Substitutions in a minibinder against a CheW-like domain-containing protein

The target is a CheW-like domain-containing protein from Thermodesulfobacteriota, or possibly one domain of it.

Target sequence: MDTITFVTFYLGNFLCGIPADIIMEINKDTEITPVPLADEFILGIMNLRGQIVTVMDLAKMVGLKENIKPTVNLILKTEGEAPVSFVVERIGDIMEVPVDKIEKTPEKIEGISKEYVKNIYQLPDKILLIFDVDKLLRL

Starting binder sequence: NRMINLIKKLMKRMKDFVVKEFDLNDPDVKEFLEVYKKMEELDPNAPDYQSKLLDLVLDLIDIYDKIMAQ

Here is the predicted structure of the unmutated complex.
């Protein structure tokens, strides 16, 4: 059985995930230098051990109206480019998902732009929203 | 290179904010603007362009943090 491993995290009440194999590092304590007059979803820039990382508020990118406290950086591997961080409120479980259980995104998702949701996975009490990282990185 | 172009855009926004909100006679502001000018003068066709750019961006961020802390 083929599976995909997701790092899961919360944006408000939504359980979300991205593939674990594209994450370089998860950290909580690196200072972010805010950039004035940047797009609403750009929190700023950080110096991660001599690497410049652009830091993005993932909740704002996907249209969540609720303001969340940006707490955890999900730092992505970006081949041939400077790295990017998605900031989320808190980390969920690491989840192995059977590929044949991954479903198409429904036509509407209340409270979040479905444009960035690639797929979903049904859990007993909630839905895992699988984000399309390639689309998120099309700035 | 999309991320490099985004970083350059963000440095320009920092520069515009510094010029608008701070005293141009402040030594830290002068240092910031000198480093920013070096970044603008880089030859984008040079083989070491990206590494030199990112080194200058590190310097810009450090100076900017000093300006914002005063």
């Amino acid at each position: 059985m083929d599976t995909i491993t997701f790092v899961t995290f919360y944006l408000g009440n939504f359980l979300c995930g991205i593939p674990a194999d594209i994450i370089m590092e998860i950290n909580k304590d690196t200072e972010i230098t805010p950039v004035p007059l940047a797009d609403e979803f750009i929190l700023g820039i950080m110096n991660l051990r001599g690497q410049i990382v652009t830091v993005m508020d993932l909740a704002k990118m996907v249209g969540l109206k609720e303001n969340i406290k940006p707490t955890v950086n999900l730092i992505l591997k970006t081949e041939g480019e400077a790295p990017v961080s998605f900031v989320v409120e808190r980390i969920g479980d690491i989840m192995e998902v059977p590929v044949d259980k991954i479903e198409k995104t429904p036509e509407k998702i209340e409270g979040i732009s479905k444009e960035y949701v690639k797929n979903i996975y049904q859990l007993p009490d909630k839905i895992l929203l699988i984000f399309d990282v390639d689309k998120l990185l099309r700035l | 290179n999309r991320m490099i172009n985004l970083i350059k855009k963000l440095m320009k926004r920092m520069k515009d904010f510094v010029v608008k909100e701070f005293d141009l006679n402040d030594p830290d502001v002068k240092e910031f603007l000198e480093v920013y000018k070096k970044m603008e003068e880089l030859d984008p066709n040079a083989p070491d362009y990206q590494s030199k750019l990112l080194d200058l961006v590190l310097d810009l961020i450090d100076i900017y943090d000093k300006i914002m802390a005063q």

All structures and binding outcomes here come from computer prediction, and none has been measured.

Would you expect p.Met14Phe/p.Val57Ala to loosen the starting binder's hold on the target?

Result: No, the predicted hold tightens, and this mutant becomes the current lead. In the binder's first helix, Met14 touches only target Val35, whereas Phe14 spreads across target Thr33, Pro34, Val35, Pro36 and Ile45. In the third helix, the smaller Ala57 nearly loses touch with target Ile52. A broad ring covering a largely nonpolar patch plausibly explains the gain, though neither substitution is tested alone.

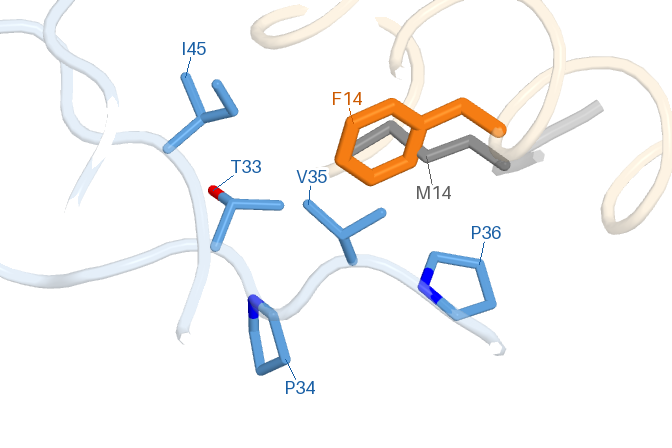
Binder p.Met14Phe beside target Thr33 to Pro36 and Ile45, with the old side chain gray, the new one orange and target residues blue. Here and below, any dashes link polar atoms that lie close in one sampled model; the description keeps to bonds found in a majority of the models.

How does p.Leu54Phe/p.Asp65Phe look for binding?

Result: Poor; predicted binding falls below the current lead's. In the binder's third helix, Phe54 keeps leucine's contact with target Ile52 and adds Gln51. Phe65 rests against target Thr33 but cannot make aspartate's hydrogen bond to it, a loss that may outweigh the extra packing.

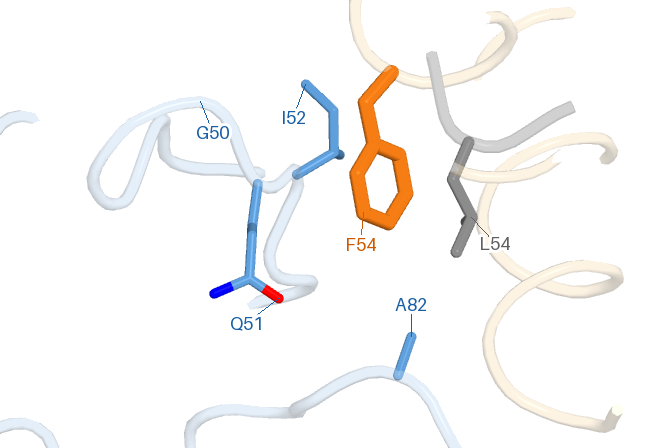
Binder p.Leu54Phe with target Gly50, Gln51, Ile52 and Ala82.

Tell me plainly whether p.Phe14Met/p.Ile61Val helps or harms binding.

Result: Neither, really, in the prediction, so the current lead stays. Binder Met14 retreats to target Val35 alone, while Val61, in the third helix, keeps isoleucine's contacts with target Thr33 and Ile45. Binder Leu10 and Tyr64 regain target Ile45 and Pro36, respectively, perhaps making up for the missing ring.

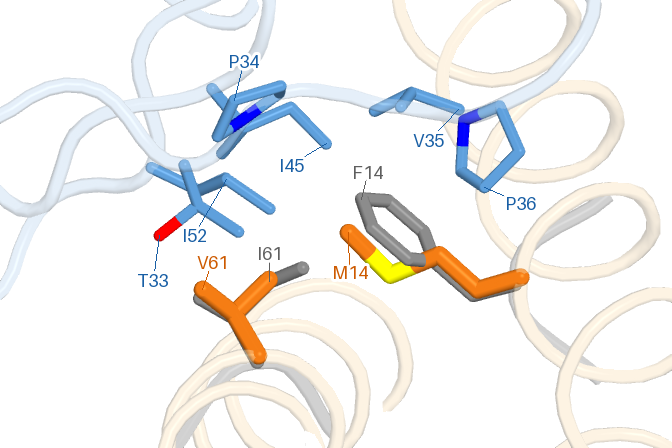
Binder p.Phe14Met/p.Ile61Val with target Thr33 to Pro36, Ile45 and Ile52.

If we introduced p.Lys9Asn/p.Phe17Glu/p.Gln50Met, should we expect the binder to improve?

Result: No, expect a steep decline from the current lead. In the binder's first helix, Asn9 loses lysine's salt bridge to target Asp39, and Glu17 gives up the ring's packing on target Pro36, only grazing Leu37. Met50 trades a faint contact with target Gly80 for packing on Ala82, and the whole binder shifts. Losing both a charge pair and nonpolar cover probably contributes.

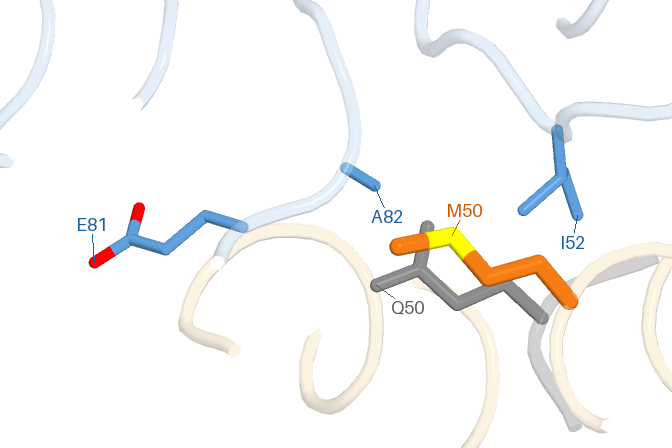
Binder p.Gln50Met with target Ile52, Glu81 and Ala82, the old binder superimposed on the new pose.

How would you describe the impact of p.Ile7Gln/p.Arg13Tyr on binding?

Result: Strongly negative, as modelled against the current lead. Both sites lie in the binder's first helix. Gln7 still touches target Ile52 and adds a hydrogen bond to its backbone. Tyr13 lies against target Val35, Leu37 and Ala38 but loses arginine's hydrogen bond to the Leu37 backbone and salt bridge to Asp39. The cost could come from those losses or from placing a polar amide against a hydrophobic side chain.

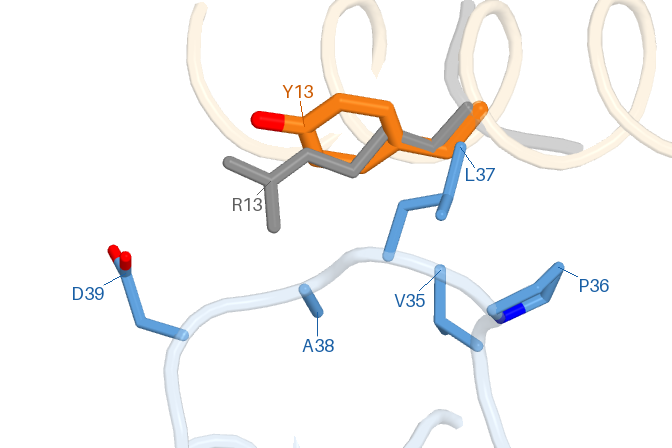
Binder p.Arg13Tyr with target Val35 to Asp39.

Would you expect p.Ala57Arg/p.Tyr64Phe to loosen the binder's hold?

Result: Yes, the predicted hold is far looser than the current lead's. In the third helix, Arg57 presses on target Ile52, and Phe64 keeps target Thr33 while adding Pro36. Elsewhere, binder Arg13 loses target Val35 and Asp39. These contacts do not readily explain so large a drop, although a bulky, charged residue may fit poorly beside target Ile52.

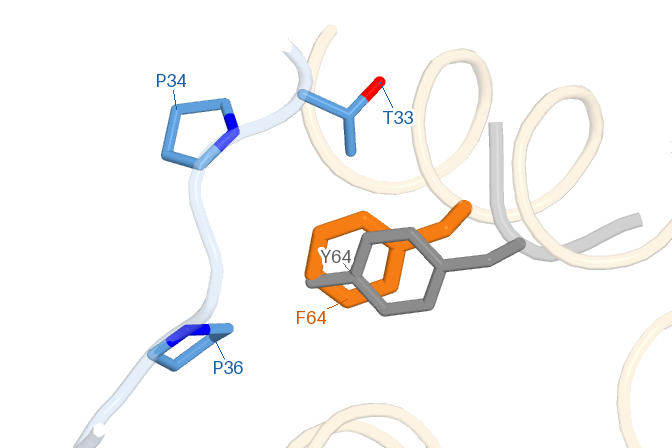
Binder p.Tyr64Phe with target Thr33, Pro34 and Pro36.

How does p.Leu6Lys/p.Phe14Tyr look for binding?

Result: Very poor; predicted binding falls far below the current lead's, and the binder cannot be placed reliably. In the lead, binder Leu6 brushes target Ile42, Thr54, Met56 and Leu139, while Phe14 covers the patch around target Val35. A charge at the first site or a hydroxyl at the second could be costly to bury.

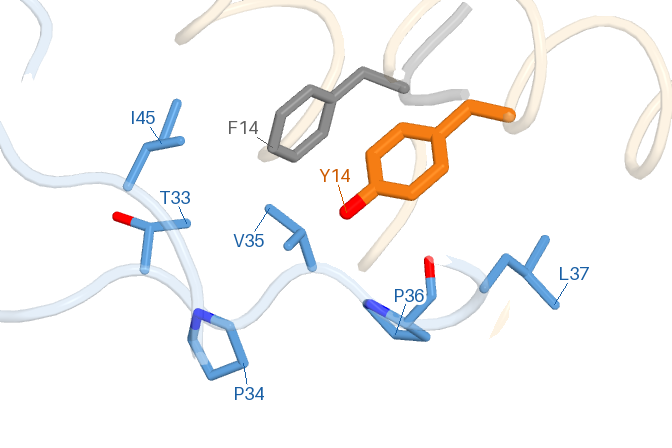
Binder p.Phe14Tyr with target Thr33 to Leu37 and Ile45.

Tell me plainly whether p.Arg2Glu/p.Leu6Phe helps or harms binding.

Result: Neither, as computed, and the current lead stays. Binder Arg2 lies against the like-charged target Arg138, whereas Glu2 finds no stable partner. Phe6 fills out leucine's light contacts with target Ile42, Thr54, Met56 and Leu139. However, binder Ile7 loses target Ile52, Leu10 loses target Ile42 and Arg13 loses its salt bridge, so gains and losses may cancel.

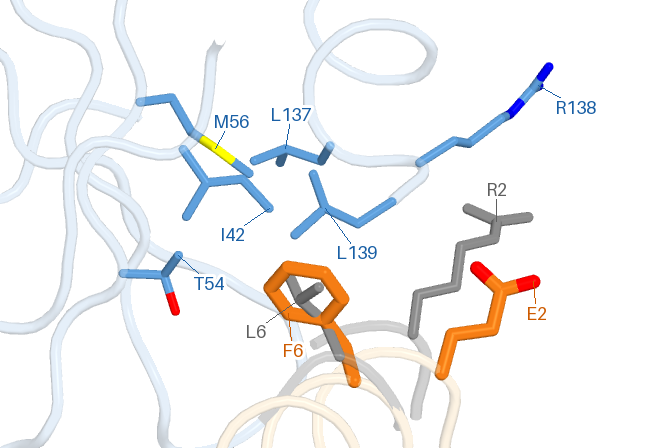
Binder p.Arg2Glu/p.Leu6Phe with target Ile42, Thr54, Met56 and Leu137 to Leu139.

If we introduced p.Met39Gln/p.Leu54Glu, should we expect the binder to improve?

Result: Yes, improvement is expected, and this mutant becomes the current lead. Binder position 39, in the second helix, has no lasting target contact before or after. Glu54 touches target Ile52 as leucine does, perhaps using its carbon stem while its charge stays in water. Binder Asn1, Leu6 and Leu10 gain packing on target Glu81, Thr54 and Ile45, respectively, suggesting a subtle reseating that cannot be assigned to either substitution.

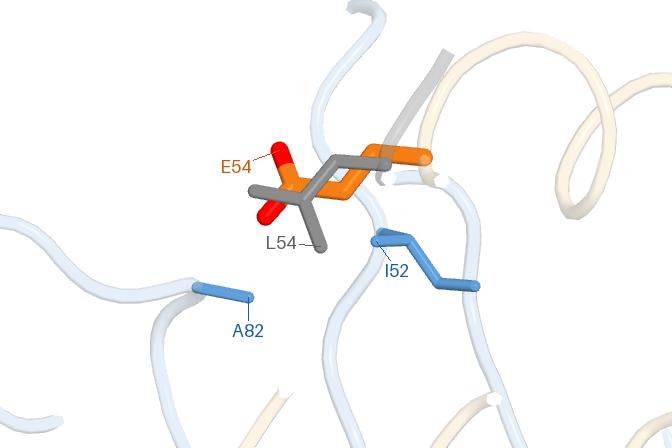
Binder p.Leu54Glu with target Ile52 and Ala82.

How would you describe the impact of p.Arg13Phe/p.Asn25Gln on binding?

Result: Severely negative in the prediction, with no dependable binding position. In the current lead, binder Arg13 lies along target Val35 and Ala38, hydrogen bonds to the Leu37 backbone and pairs with Asp39. Phenylalanine can make neither polar interaction. Binder Asn25 is in a loop with no steady target contact, making position 13 the likelier cause.

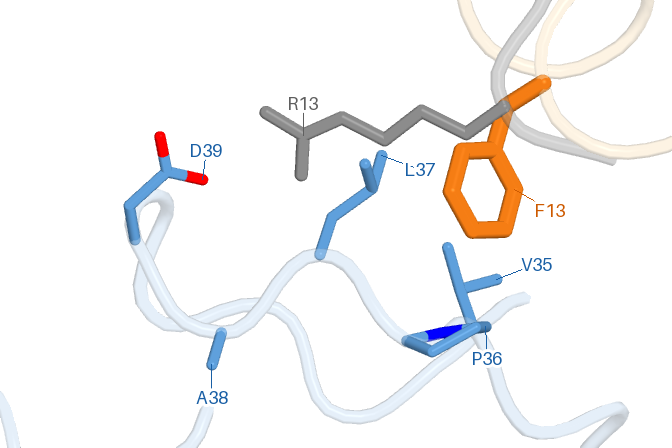
Binder p.Arg13Phe with target Val35 to Asp39.

Would you expect p.Arg13Phe/p.Ile61Val to loosen the binder's hold?

Result: Yes, the predicted hold is far weaker than the current lead's, and the placement is uncertain. Binder Val61 has already kept its contacts with target Thr33 and Ile45 in another mutant, so suspicion again falls on removing arginine from beside target Leu37 and Asp39.

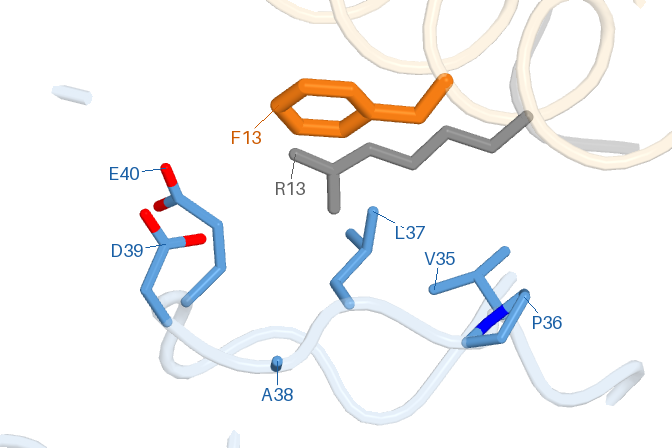
Binder p.Arg13Phe with target Val35 to Glu40.

How does p.Arg13Phe/p.Pro47Gly/p.Asp65Lys look for binding?

Result: Very poor beside the current lead; the prediction settles on no trustworthy complex. Besides removing binder Arg13, this mutant reverses the charge of Asp65, the hydrogen-bond partner of target Thr33. Binder Pro47 has no stable target contact, but glycine may make its loop more flexible. Any of these could contribute.

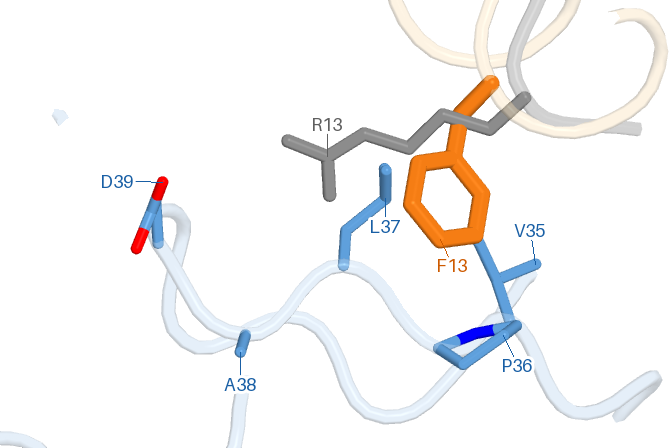
Binder p.Arg13Phe with target Val35 to Asp39.

Tell me plainly whether p.Ile7Asp/p.Glu54His helps or harms binding.

Result: It harms predicted binding greatly, leaving the binder's position unresolved. In the current lead, binder Ile7 and Glu54 both touch target Ile52. Short, charged aspartate is a poor substitute for isoleucine against that hydrophobic side chain, consistent with the decline in the Gln7 mutant. The effect of His54 cannot be separated out.

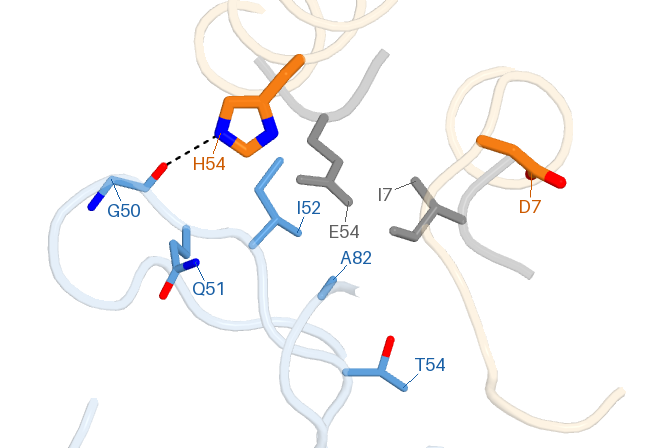
Binder p.Ile7Asp/p.Glu54His with target Gly50 to Ile52, Thr54 and Ala82.

If we introduced p.Phe17Trp/p.Tyr64Thr, should we expect the binder to improve?

Result: No, expect a large decline, with no credible modelled placement. In the current lead, binder Phe17 rests on target Pro36 and Tyr64 on target Thr33. Tryptophan may be too bulky for the first site, or threonine too short for the second and less favorable to a helix.

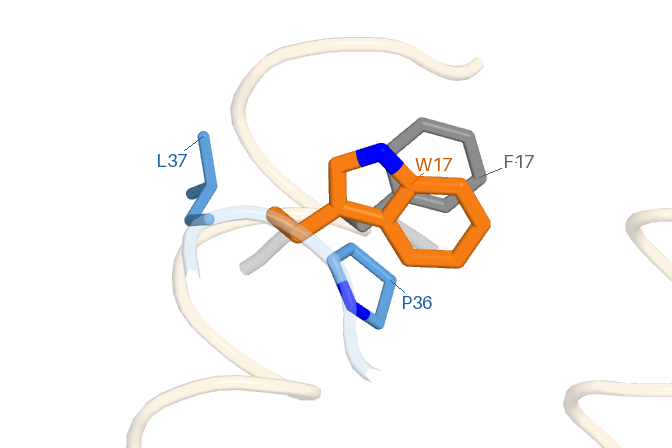
Binder p.Phe17Trp with target Pro36 and Leu37.

How would you describe the impact of p.Arg2Asn/p.Ile61Leu on binding?

Result: Negative, most likely, as predicted against the current lead. Binder Asn2 keeps arginine's hydrogen bond to the target Leu137 backbone but loses the salt bridge to Glu81 and packing on Arg138. Leu61 keeps target Ile45 but exchanges Thr33 for Ile52, and binder Asp65 loses its hydrogen bond to target Thr33. Since an earlier lead tolerates the Glu2 mutant, leucine's different branching may be the larger problem.

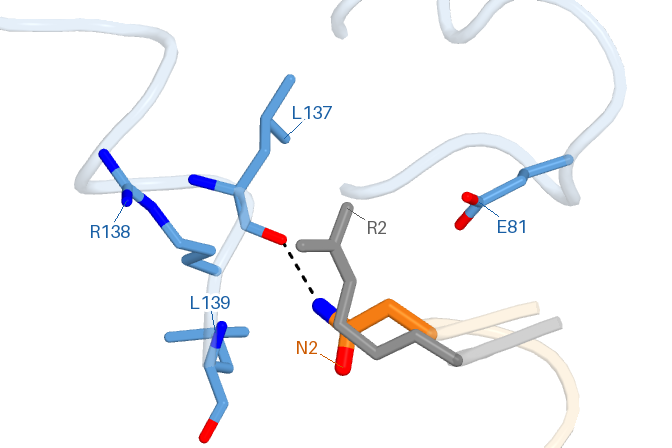
Binder p.Arg2Asn with target Glu81 and Leu137 to Leu139.

Would you expect p.Arg13Phe/p.Asn45Lys/p.Asp65Lys to loosen the binder's hold?

Result: Yes, the predicted hold is much looser than the current lead's, with no reliable docking position. Binder Asn45 is a loop residue without a steady target partner. The likelier causes are the removal of Arg13, which engages target Leu37 and Asp39, and of Asp65, which engages target Thr33.

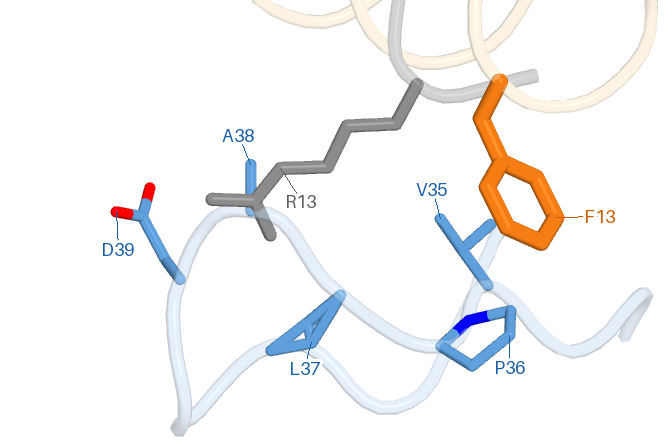
Binder p.Arg13Phe with target Val35 to Asp39.

How does p.Lys20Glu/p.Leu53Phe/p.Ile61Val look for binding?

Result: Promising; predicted binding improves, and this mutant becomes the current lead. Binder positions 20 and 53, in the first and third helices, make no lasting target contact before or after. Val61 meets target Thr33 and Ile45 just as isoleucine does. The contacts do not explain the gain, which might reflect the binder's own packing or charge.

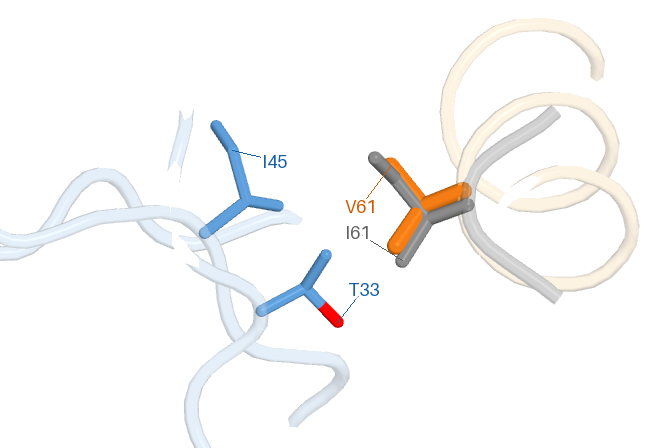
Binder p.Ile61Val with target Thr33 and Ile45.

This lead is the best design overall. It carries p.Met14Phe/p.Lys20Glu/p.Met39Gln/p.Leu53Phe/p.Leu54Glu/p.Val57Ala/p.Ile61Val, has a confidently modelled interface and is predicted to bind far better than the starting binder.

Final binder sequence: NRMINLIKKLMKRFKDFVVEEFDLNDPDVKEFLEVYKKQEELDPNAPDYQSKFEDLALDLVDIYDKIMAQ

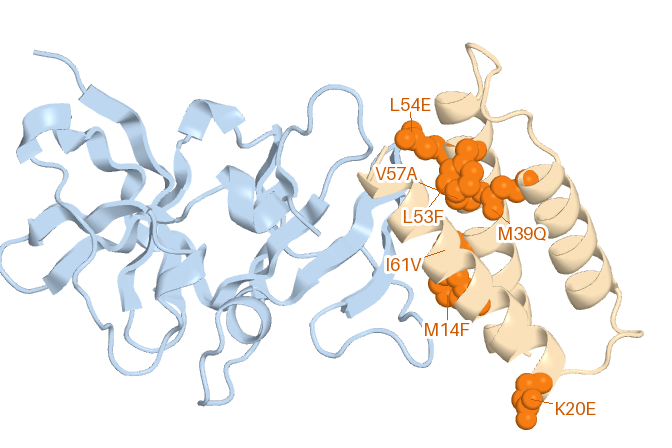
The whole final complex, with the target pale blue, the binder pale orange and side chains that differ from the start shown as orange spheres.

What does this target want from a binder? The predictions favor nonpolar side chains along the first helix: Leu6 near target Thr54 and Leu139, Ile7 on target Ile52, Leu10 on target Val35, Ile42 and Ile45, and Phe14 and Phe17 over the loop containing target Pro36. Mutants with Phe6 or Met14 are tolerated. Arginine is favored at binder position 13, where it hydrogen bonds to the target Leu37 backbone; its salt bridge to Asp39 seems dispensable and is absent from the final model.

On the third helix, the predictions favor Glu54, a small Ala57 and Leu58 around target Ile52, valine or isoleucine at 61 against target Thr33 and Ile45, and Tyr64 and Asp65 beside target Thr33. They argue against aromatic rings at binder position 13, polar or charged replacements at 6, 7, 14 and 17, arginine at 57 and removal of Asp65. Because every mutant combines substitutions, each of these preferences remains an inference.